Side-chain choices for a minibinder against a FeoA-like protein

This site posed the problem of covering a chemically mixed surface, where nonpolar side chains and exposed backbone lay between lysines. A binder had to shed water from the oily parts without leaving charged or hydrogen-bonding groups stranded. The target was the ferrous iron transporter FeoA-like domain-containing protein from Bacillota, and the binder was a 92-residue minibinder that met it with two helices. All structures and outcomes described here were computed predictions, and no binding was measured.

Target sequence: MPLSMCQIGSTVILKDFMLSPELINRLYCLGMIKGAFIKVISVEYNGPMTIELLGSKIALGYDIISNIQVVTSKYHS

Starting binder sequence: SEREELVAELKELIKDMLADFKQALKDLKVLKKELAEKTEAGASQREIDEAANRVRRKKQQIRLQPKRIGERGEEAGEKEEAKKKVKKILAQ

Co-folded model of the target and the binder:
């Protein structure tokens, strides 16, 4: 499930990227590795999403969040 | 059930996380070699700093990976098995 389709307030687990290796490495510096918890804080229609990761808020563009796959852990259980 | 499906998905994710950890350790060795080569060759301070930053960032990733593997393992009911697999990779 792409991160772009996640509802506000949901917590999800980062599963995979469909992004360039250069961009993936930059996301790694923010703690966005496979298995990380991501909380969806806010989302704009076809625009950026704000997530919470490691206690910090990060704004991600649509072309990034549409190419990140997640596992829905707490939202479905 | 939805719980059983989540656990199965977590187990597949842990497998991918372990593969990524193994690859990250290999990548760190390459990045450290590149830094040493640039330093020995007398590269500019900018080039040396950039190579050093790549090493530092990879180390940060490697420090987080075992923690995340353990956390996902606990959720999947395989915490000790996941920890053993991390230790096995580190011993290689």
């Amino acid at each position: 499930m792409p991160l772009s389709m996640c509802q506000i307030g949901s917590t999800v687990i980062l599963k995979d990227f469909m992004l360039s290796p250069e961009l993936i490495n930059r996301l790694y510096c923010l703690g966005m590795i496979k298995g990380a918890f991501i909380k969806v804080i806010s989302v704009e229609y076809n625009g950026p999403m704000t997530i919470e990761l490691l206690g910090s808020k990060i704004a991600l563009g649509y072309d990034i969040i549409s190419n990140i796959q997640v596992v829905t852990s707490k939202y479905h259980s | 059930s939805e719980r059983e499906e989540l656990v199965a998905e977590l187990k597949e994710l842990i497998k991918d996380m372990l593969a990524d950890f193994k690859q990250a350790l290999k990548d760190l060795k390459v990045l450290k070699k590149e830094l040493a080569e640039k330093t020995e060759a007398g590269a500019s301070q900018r080039e040396i700093d950039e190579a050093a930053n790549r090493v530092r960032r990879k180390k940060q990733q490697i420090r987080l990976q075992p923690k995340r593997i353990g956390e996902r393992g606990e959720e999947a009911g395989e915490k000790e098995e996941a920890k053993k697999k991390v230790k096995k990779i580190l011993a290689q």

Each round was compared with the parent sequence, meaning the best-ranked design up to that point. Round 1 changed Q to I at position 65, in the binder's second helix, where the glutamine grazed target I33. The variant ranked worse and was dropped. Isoleucine made only the same marginal contact, so it may have given up a useful polar group without burying more surface in return.

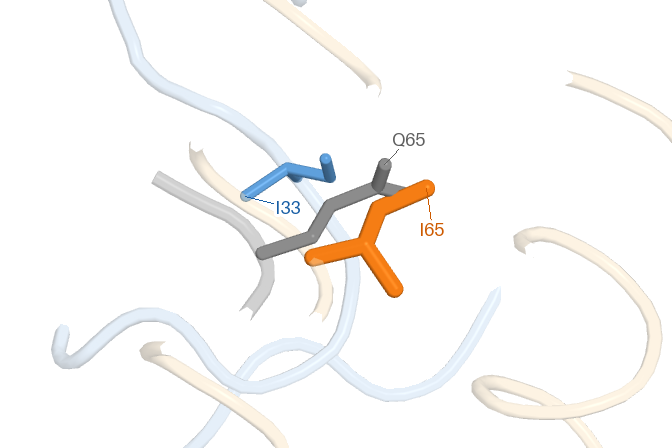
Q to I at binder position 65 beside target I33, with the old side chain in gray, the new one in orange and the target in blue. Each close-up shows one of several predicted models, with close polar atoms joined by dashes; a bond that most other predictions lack is treated as absent in the text.

Round 2 changed D to Y at position 20, in the first helix. The aspartate lay against target K34 and formed a salt bridge with it. The predicted loss was large, and the parent sequence stayed. The variant could not be placed reliably on the target, so its contacts were unknown. Removing the lysine's charge partner and adding a bulky ring could both have contributed.

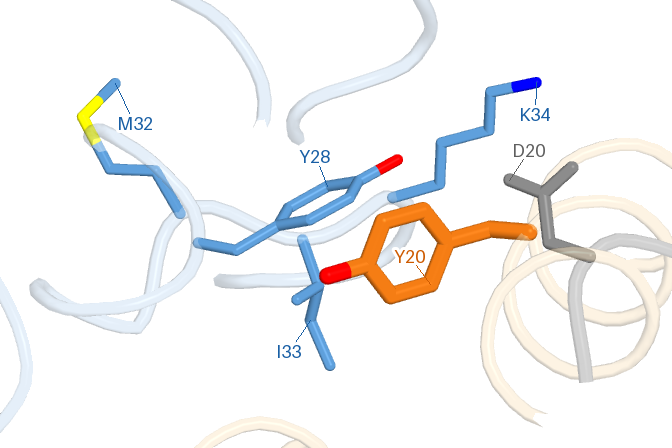
D to Y at binder position 20, overlaid on the parent's pose, with target Y28, M32, I33 and K34.

In round 3 the mutation was R to F at position 68, where the second-helix arginine rested on target I33 and G35. Predicted binding was stronger, and the variant became the parent sequence. Phenylalanine kept those contacts and reached target A36 and L54, while binder L64 also settled against L54. This patch was nonpolar, and a flat, uncharged ring probably suited it better than a charged side chain that is costly to remove from water.

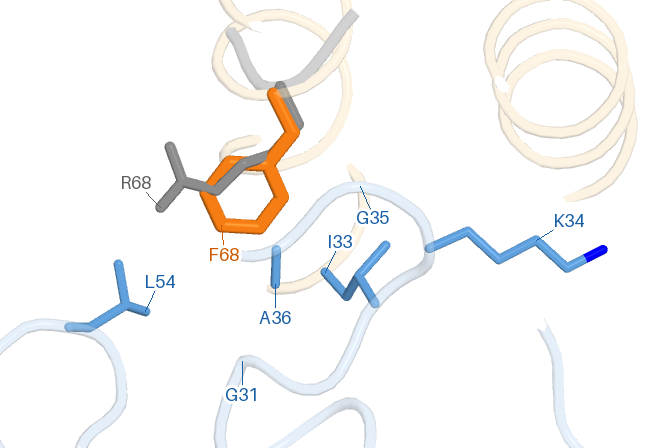
R to F at binder position 68, with target G31, I33, K34, G35, A36 and L54.

Round 4 combined L to F at position 6 with E to M at position 75. The leucine, in the first helix, only brushed target V71 and T72, and the glutamate, in the second, lay on target F37. The pair gave a predicted gain, and both mutations were carried forward. Binder F6 fitted against target I13, V71, T72 and S73, and binder M75 met target I13 as well as F37. Fuller nonpolar coverage around I13 was a plausible reason, although neither mutation was tested alone and the credit could not be divided.

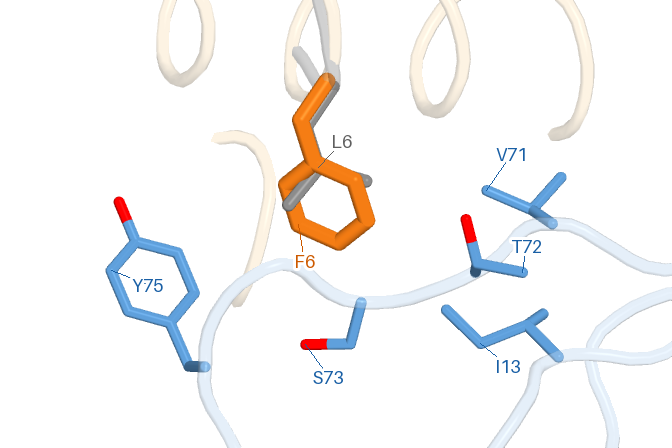
L to F at binder position 6, with target I13, V71, T72, S73 and Y75.

Round 5 tried R to P at position 72, in the second helix. The arginine stretched across target I13, G35 and F37 and hydrogen-bonded to the backbone of G35. This variant ranked far worse and was discarded. No dependable bound arrangement emerged for it. Proline could supply neither the reach nor the hydrogen bond of arginine, and it may also have distorted the helix that carried binder F68 and M75.

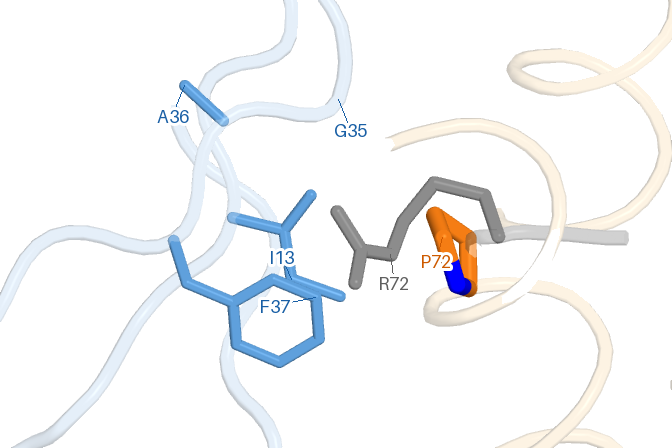
R to P at binder position 72, with target I13, G35, A36 and F37.

Near the start of the first helix, round 6 changed R to M at position 3, where the arginine donated a hydrogen bond to target Y75. The ranking was about the same, so the arginine stayed. Methionine merely skimmed the tyrosine, which suggested that the hydrogen bond was worth little, as is common where water can substitute for a partner.

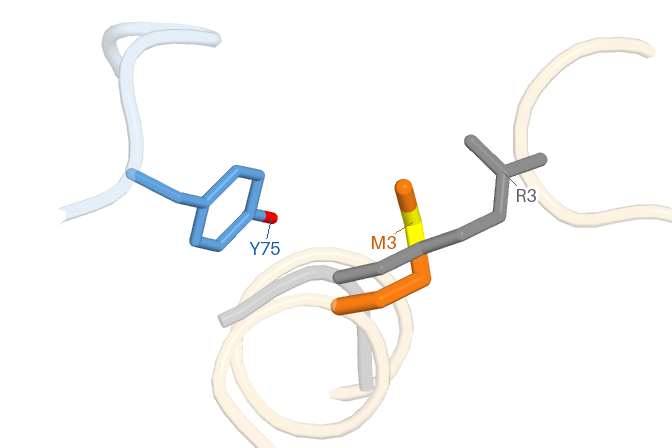
R to M at binder position 3, with target Y75.

Round 7 paired R to I at position 3 with L to F at position 64. The arginine had its hydrogen bond to target Y75, and the second-helix leucine sat against target I33 and L54. Predicted binding was weaker, and neither mutation was kept. Binder I3 leaned on target Y75, binder F64 added target G31 to the leucine's contacts, and binder E2 lost contact with target K74. Since position 3 had tolerated methionine, an awkward fit of the larger ring was a reasonable suspicion, but the isoleucine could not be cleared.

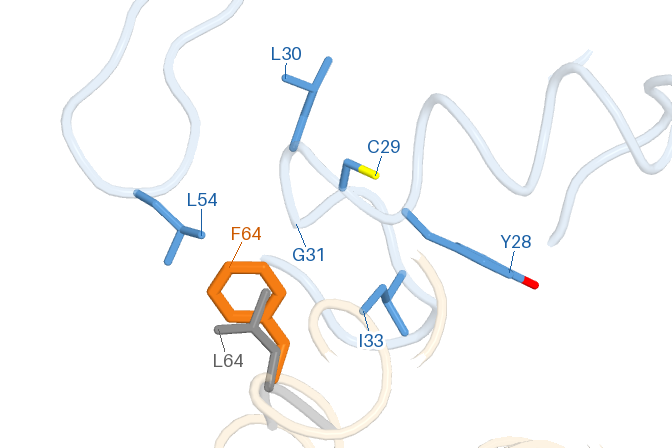
L to F at binder position 64, with target Y28, C29, L30, G31, I33 and L54.

The mutation in round 8 was A to R at position 52, a second-helix site with no consistent contact with the target. The ranking hardly moved, and the parent sequence was retained. Arginine found no lasting partner either, presumably because the position lay outside the interface.

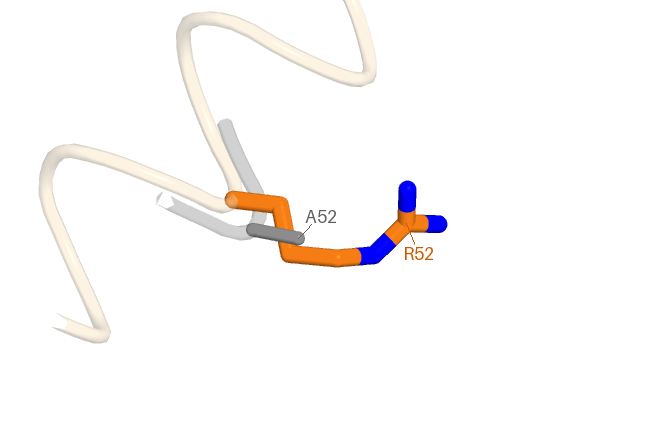
A to R at binder position 52, with no target residue near enough to be drawn.

Round 9 brought together R to E at position 3 and Q to R at position 60. The original arginine hydrogen-bonded to target Y75, while the glutamine, in the second helix, just reached target C29. There was no clear predicted gain or loss, and both mutations were left behind. Binder E3 made only glancing contact with target Y75, whereas binder R60 lay against target C29 and hydrogen-bonded to its backbone. The effects might have cancelled, or each might have been negligible.

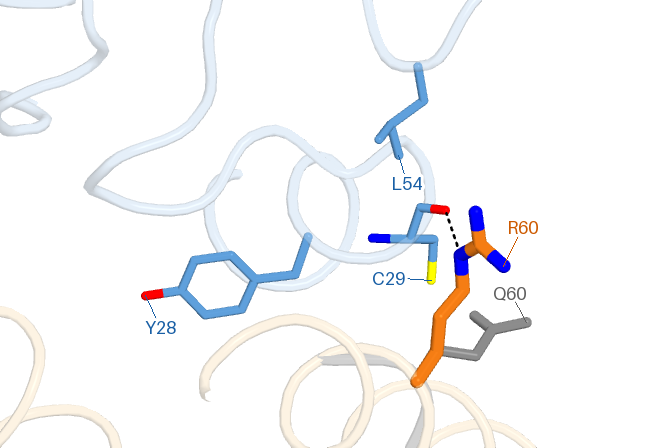
Q to R at binder position 60, with target Y28, C29 and L54.

Round 10 changed M to Y at position 17, where the first-helix methionine nestled against target K34 and G35. Predicted binding was far weaker, and methionine was kept. The variant's placement was too uncertain for contacts to be assigned. A flexible methionine can adapt closely to a stretch of backbone, and a rigid, wider tyrosine may not have fitted the same space.

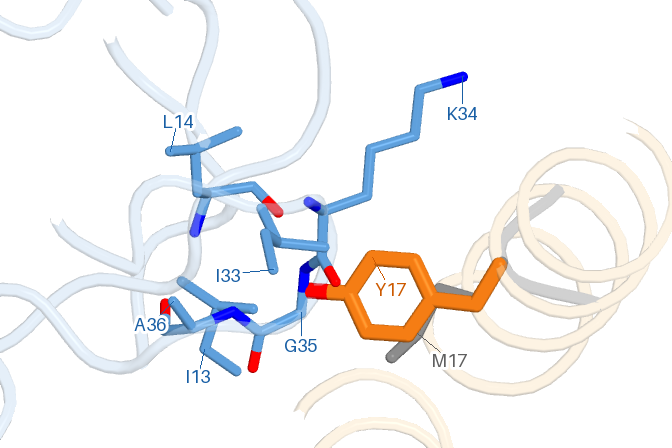
M to Y at binder position 17, overlaid on the parent's pose, with target I13, L14, I33, K34, G35 and A36.

Round 11 tested Q to R at position 60 alone, again replacing the glutamine that lightly touched target C29. It ranked about level with the parent sequence and was not adopted. The closer contact with C29 and the hydrogen bond to its backbone both reappeared, so they seemed to bring no net benefit. This also made two negligible effects the simpler reading of round 9.

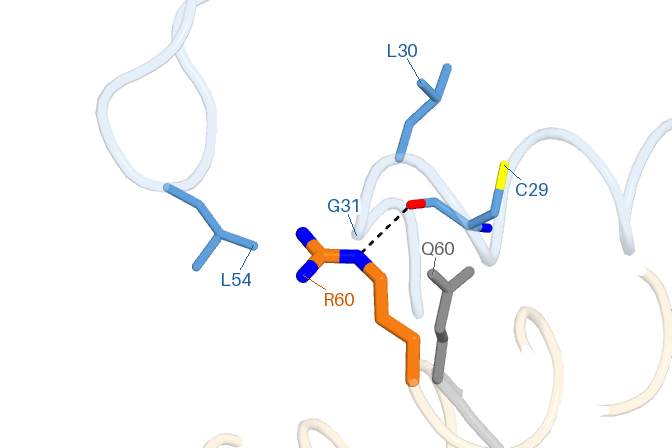
Q to R at binder position 60, with target C29, L30, G31 and L54.

In round 12 the mutation was R to G at position 57, in the second helix, where the arginine pressed on target C29. The variant ranked better and became the parent sequence. Glycine itself only grazed target N25, Y28 and C29, but its neighbors gained contacts. Binder N53 formed a hydrogen bond involving backbone with target N25, and binder Q60 met target Y28 and hydrogen-bonded to the backbone of C29. Farther away, binder E2 lost contact with target K74. Removing the long side chain probably let this stretch seat more closely, enough to outweigh glycine's usual cost to a helix.

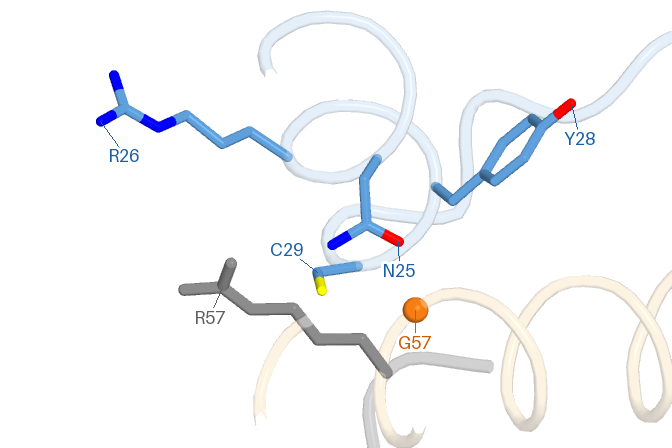
R to G at binder position 57, with target N25, R26, Y28 and C29.

Round 13 changed R to V at position 56, the adjacent arginine, which also rested on target C29. Predicted binding was essentially unchanged, and the parent sequence stood. The shorter valine scarcely reached C29, implying that this contact contributed little.

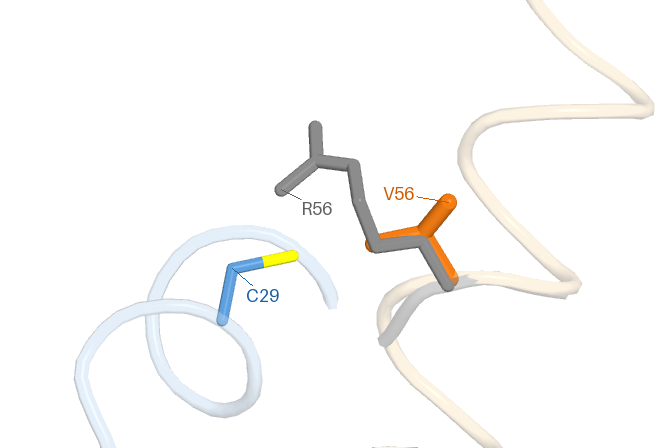
R to V at binder position 56, with target C29.

Round 14 tried Q to Y at position 60. By then the glutamine lay against target Y28 and C29 and hydrogen-bonded to the C29 backbone. The outcome was roughly a tie, so glutamine remained. Tyrosine stayed against C29 but lost the hydrogen bond and the contact with Y28, neither of which therefore appeared essential.

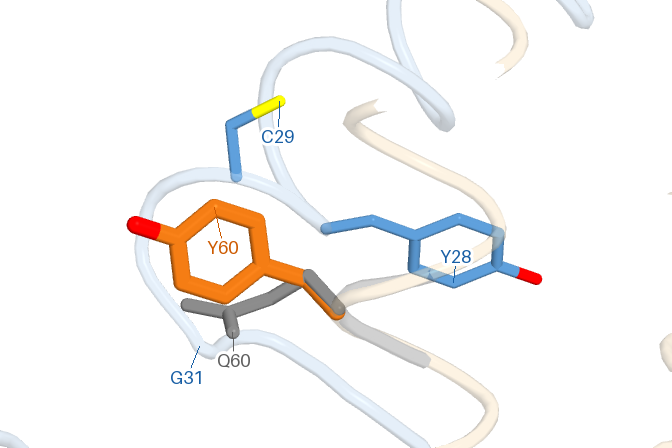
Q to Y at binder position 60, with target Y28, C29 and G31.

Round 15 changed Q to E at position 60, starting from the same contacts with target Y28 and C29. Again the ranking held about steady, and the mutation was not kept. Glutamate touched both residues but lacked the backbone hydrogen bond, consistent with its having no donor group when charged. With positive, negative and aromatic replacements all ranking like glutamine, the position seemed largely indifferent to side-chain chemistry.

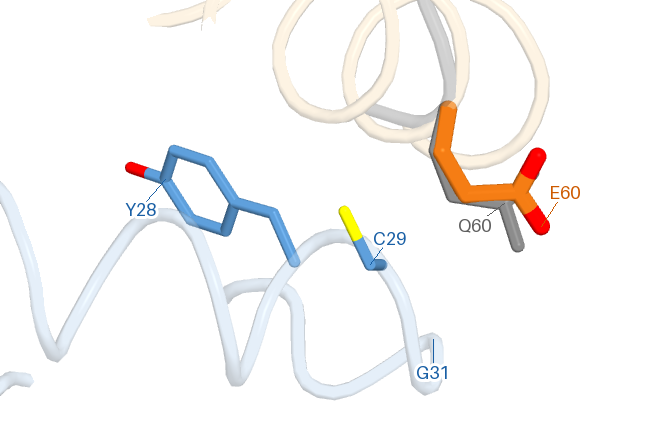
Q to E at binder position 60, with target Y28, C29 and G31.

Round 16 changed E to M at position 2, where the first-helix glutamate leaned on target Y75. No appreciable predicted gain or loss followed, and the parent sequence was retained. Methionine made only a faint contact with target K74, suggesting that this tip of the helix did little to hold the complex together.

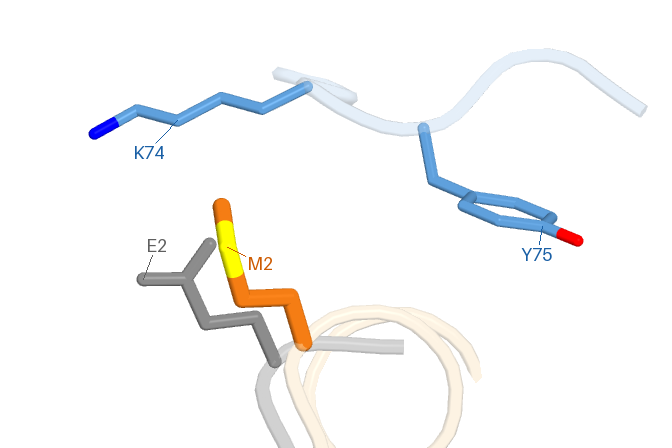
E to M at binder position 2, with target K74 and Y75.

The best design overall was the one from round 12, which ranked far better than the start and had a confidently predicted interface. It carried L to F at position 6, R to G at position 57, R to F at position 68 and E to M at position 75.

Final binder sequence: SEREEFVAELKELIKDMLADFKQALKDLKVLKKELAEKTEAGASQREIDEAANRVRGKKQQIRLQPKFIGERGEMAGEKEEAKKKVKKILAQ

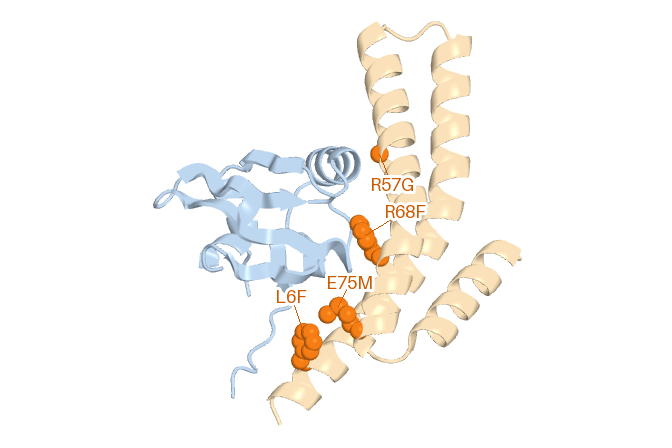
The whole final complex, with the target in pale blue, the binder in pale orange and the side chains that differ from the start as orange spheres.

Taken together, the predictions favored a binder that gripped the target from I33 to F37 with both helices. On the second helix they preferred phenylalanine at position 68, over target I33, G35, A36 and L54, and arginine at position 72, spanning target I13 and F37 and bonding to the G35 backbone, although that arginine was compared only with proline. On the first helix they favored a flexible methionine at position 17 and an aspartate at position 20 to pair with target K34. Nonpolar binder F6 and M75 were favored as a pair around target I13, and glycine was preferred to arginine at position 57, facing the target's helix. The salt bridge from binder E9 to target K15 was present in both the starting and final designs but was never tested.

The predictions argued against tyrosine at binder positions 17 and 20, proline at 72, isoleucine in place of Q65 (which hydrogen-bonded to the target's K34 backbone in the final design), and the combination of isoleucine at 3 with phenylalanine at 64. Single mutations at binder positions 2, 3, 52, 56 and 60 made little difference. Overall, the predictions favored covering the nonpolar patches, preserving the central polar contacts and leaving room beside target C29 over adding hydrogen bonds at the edge of the site.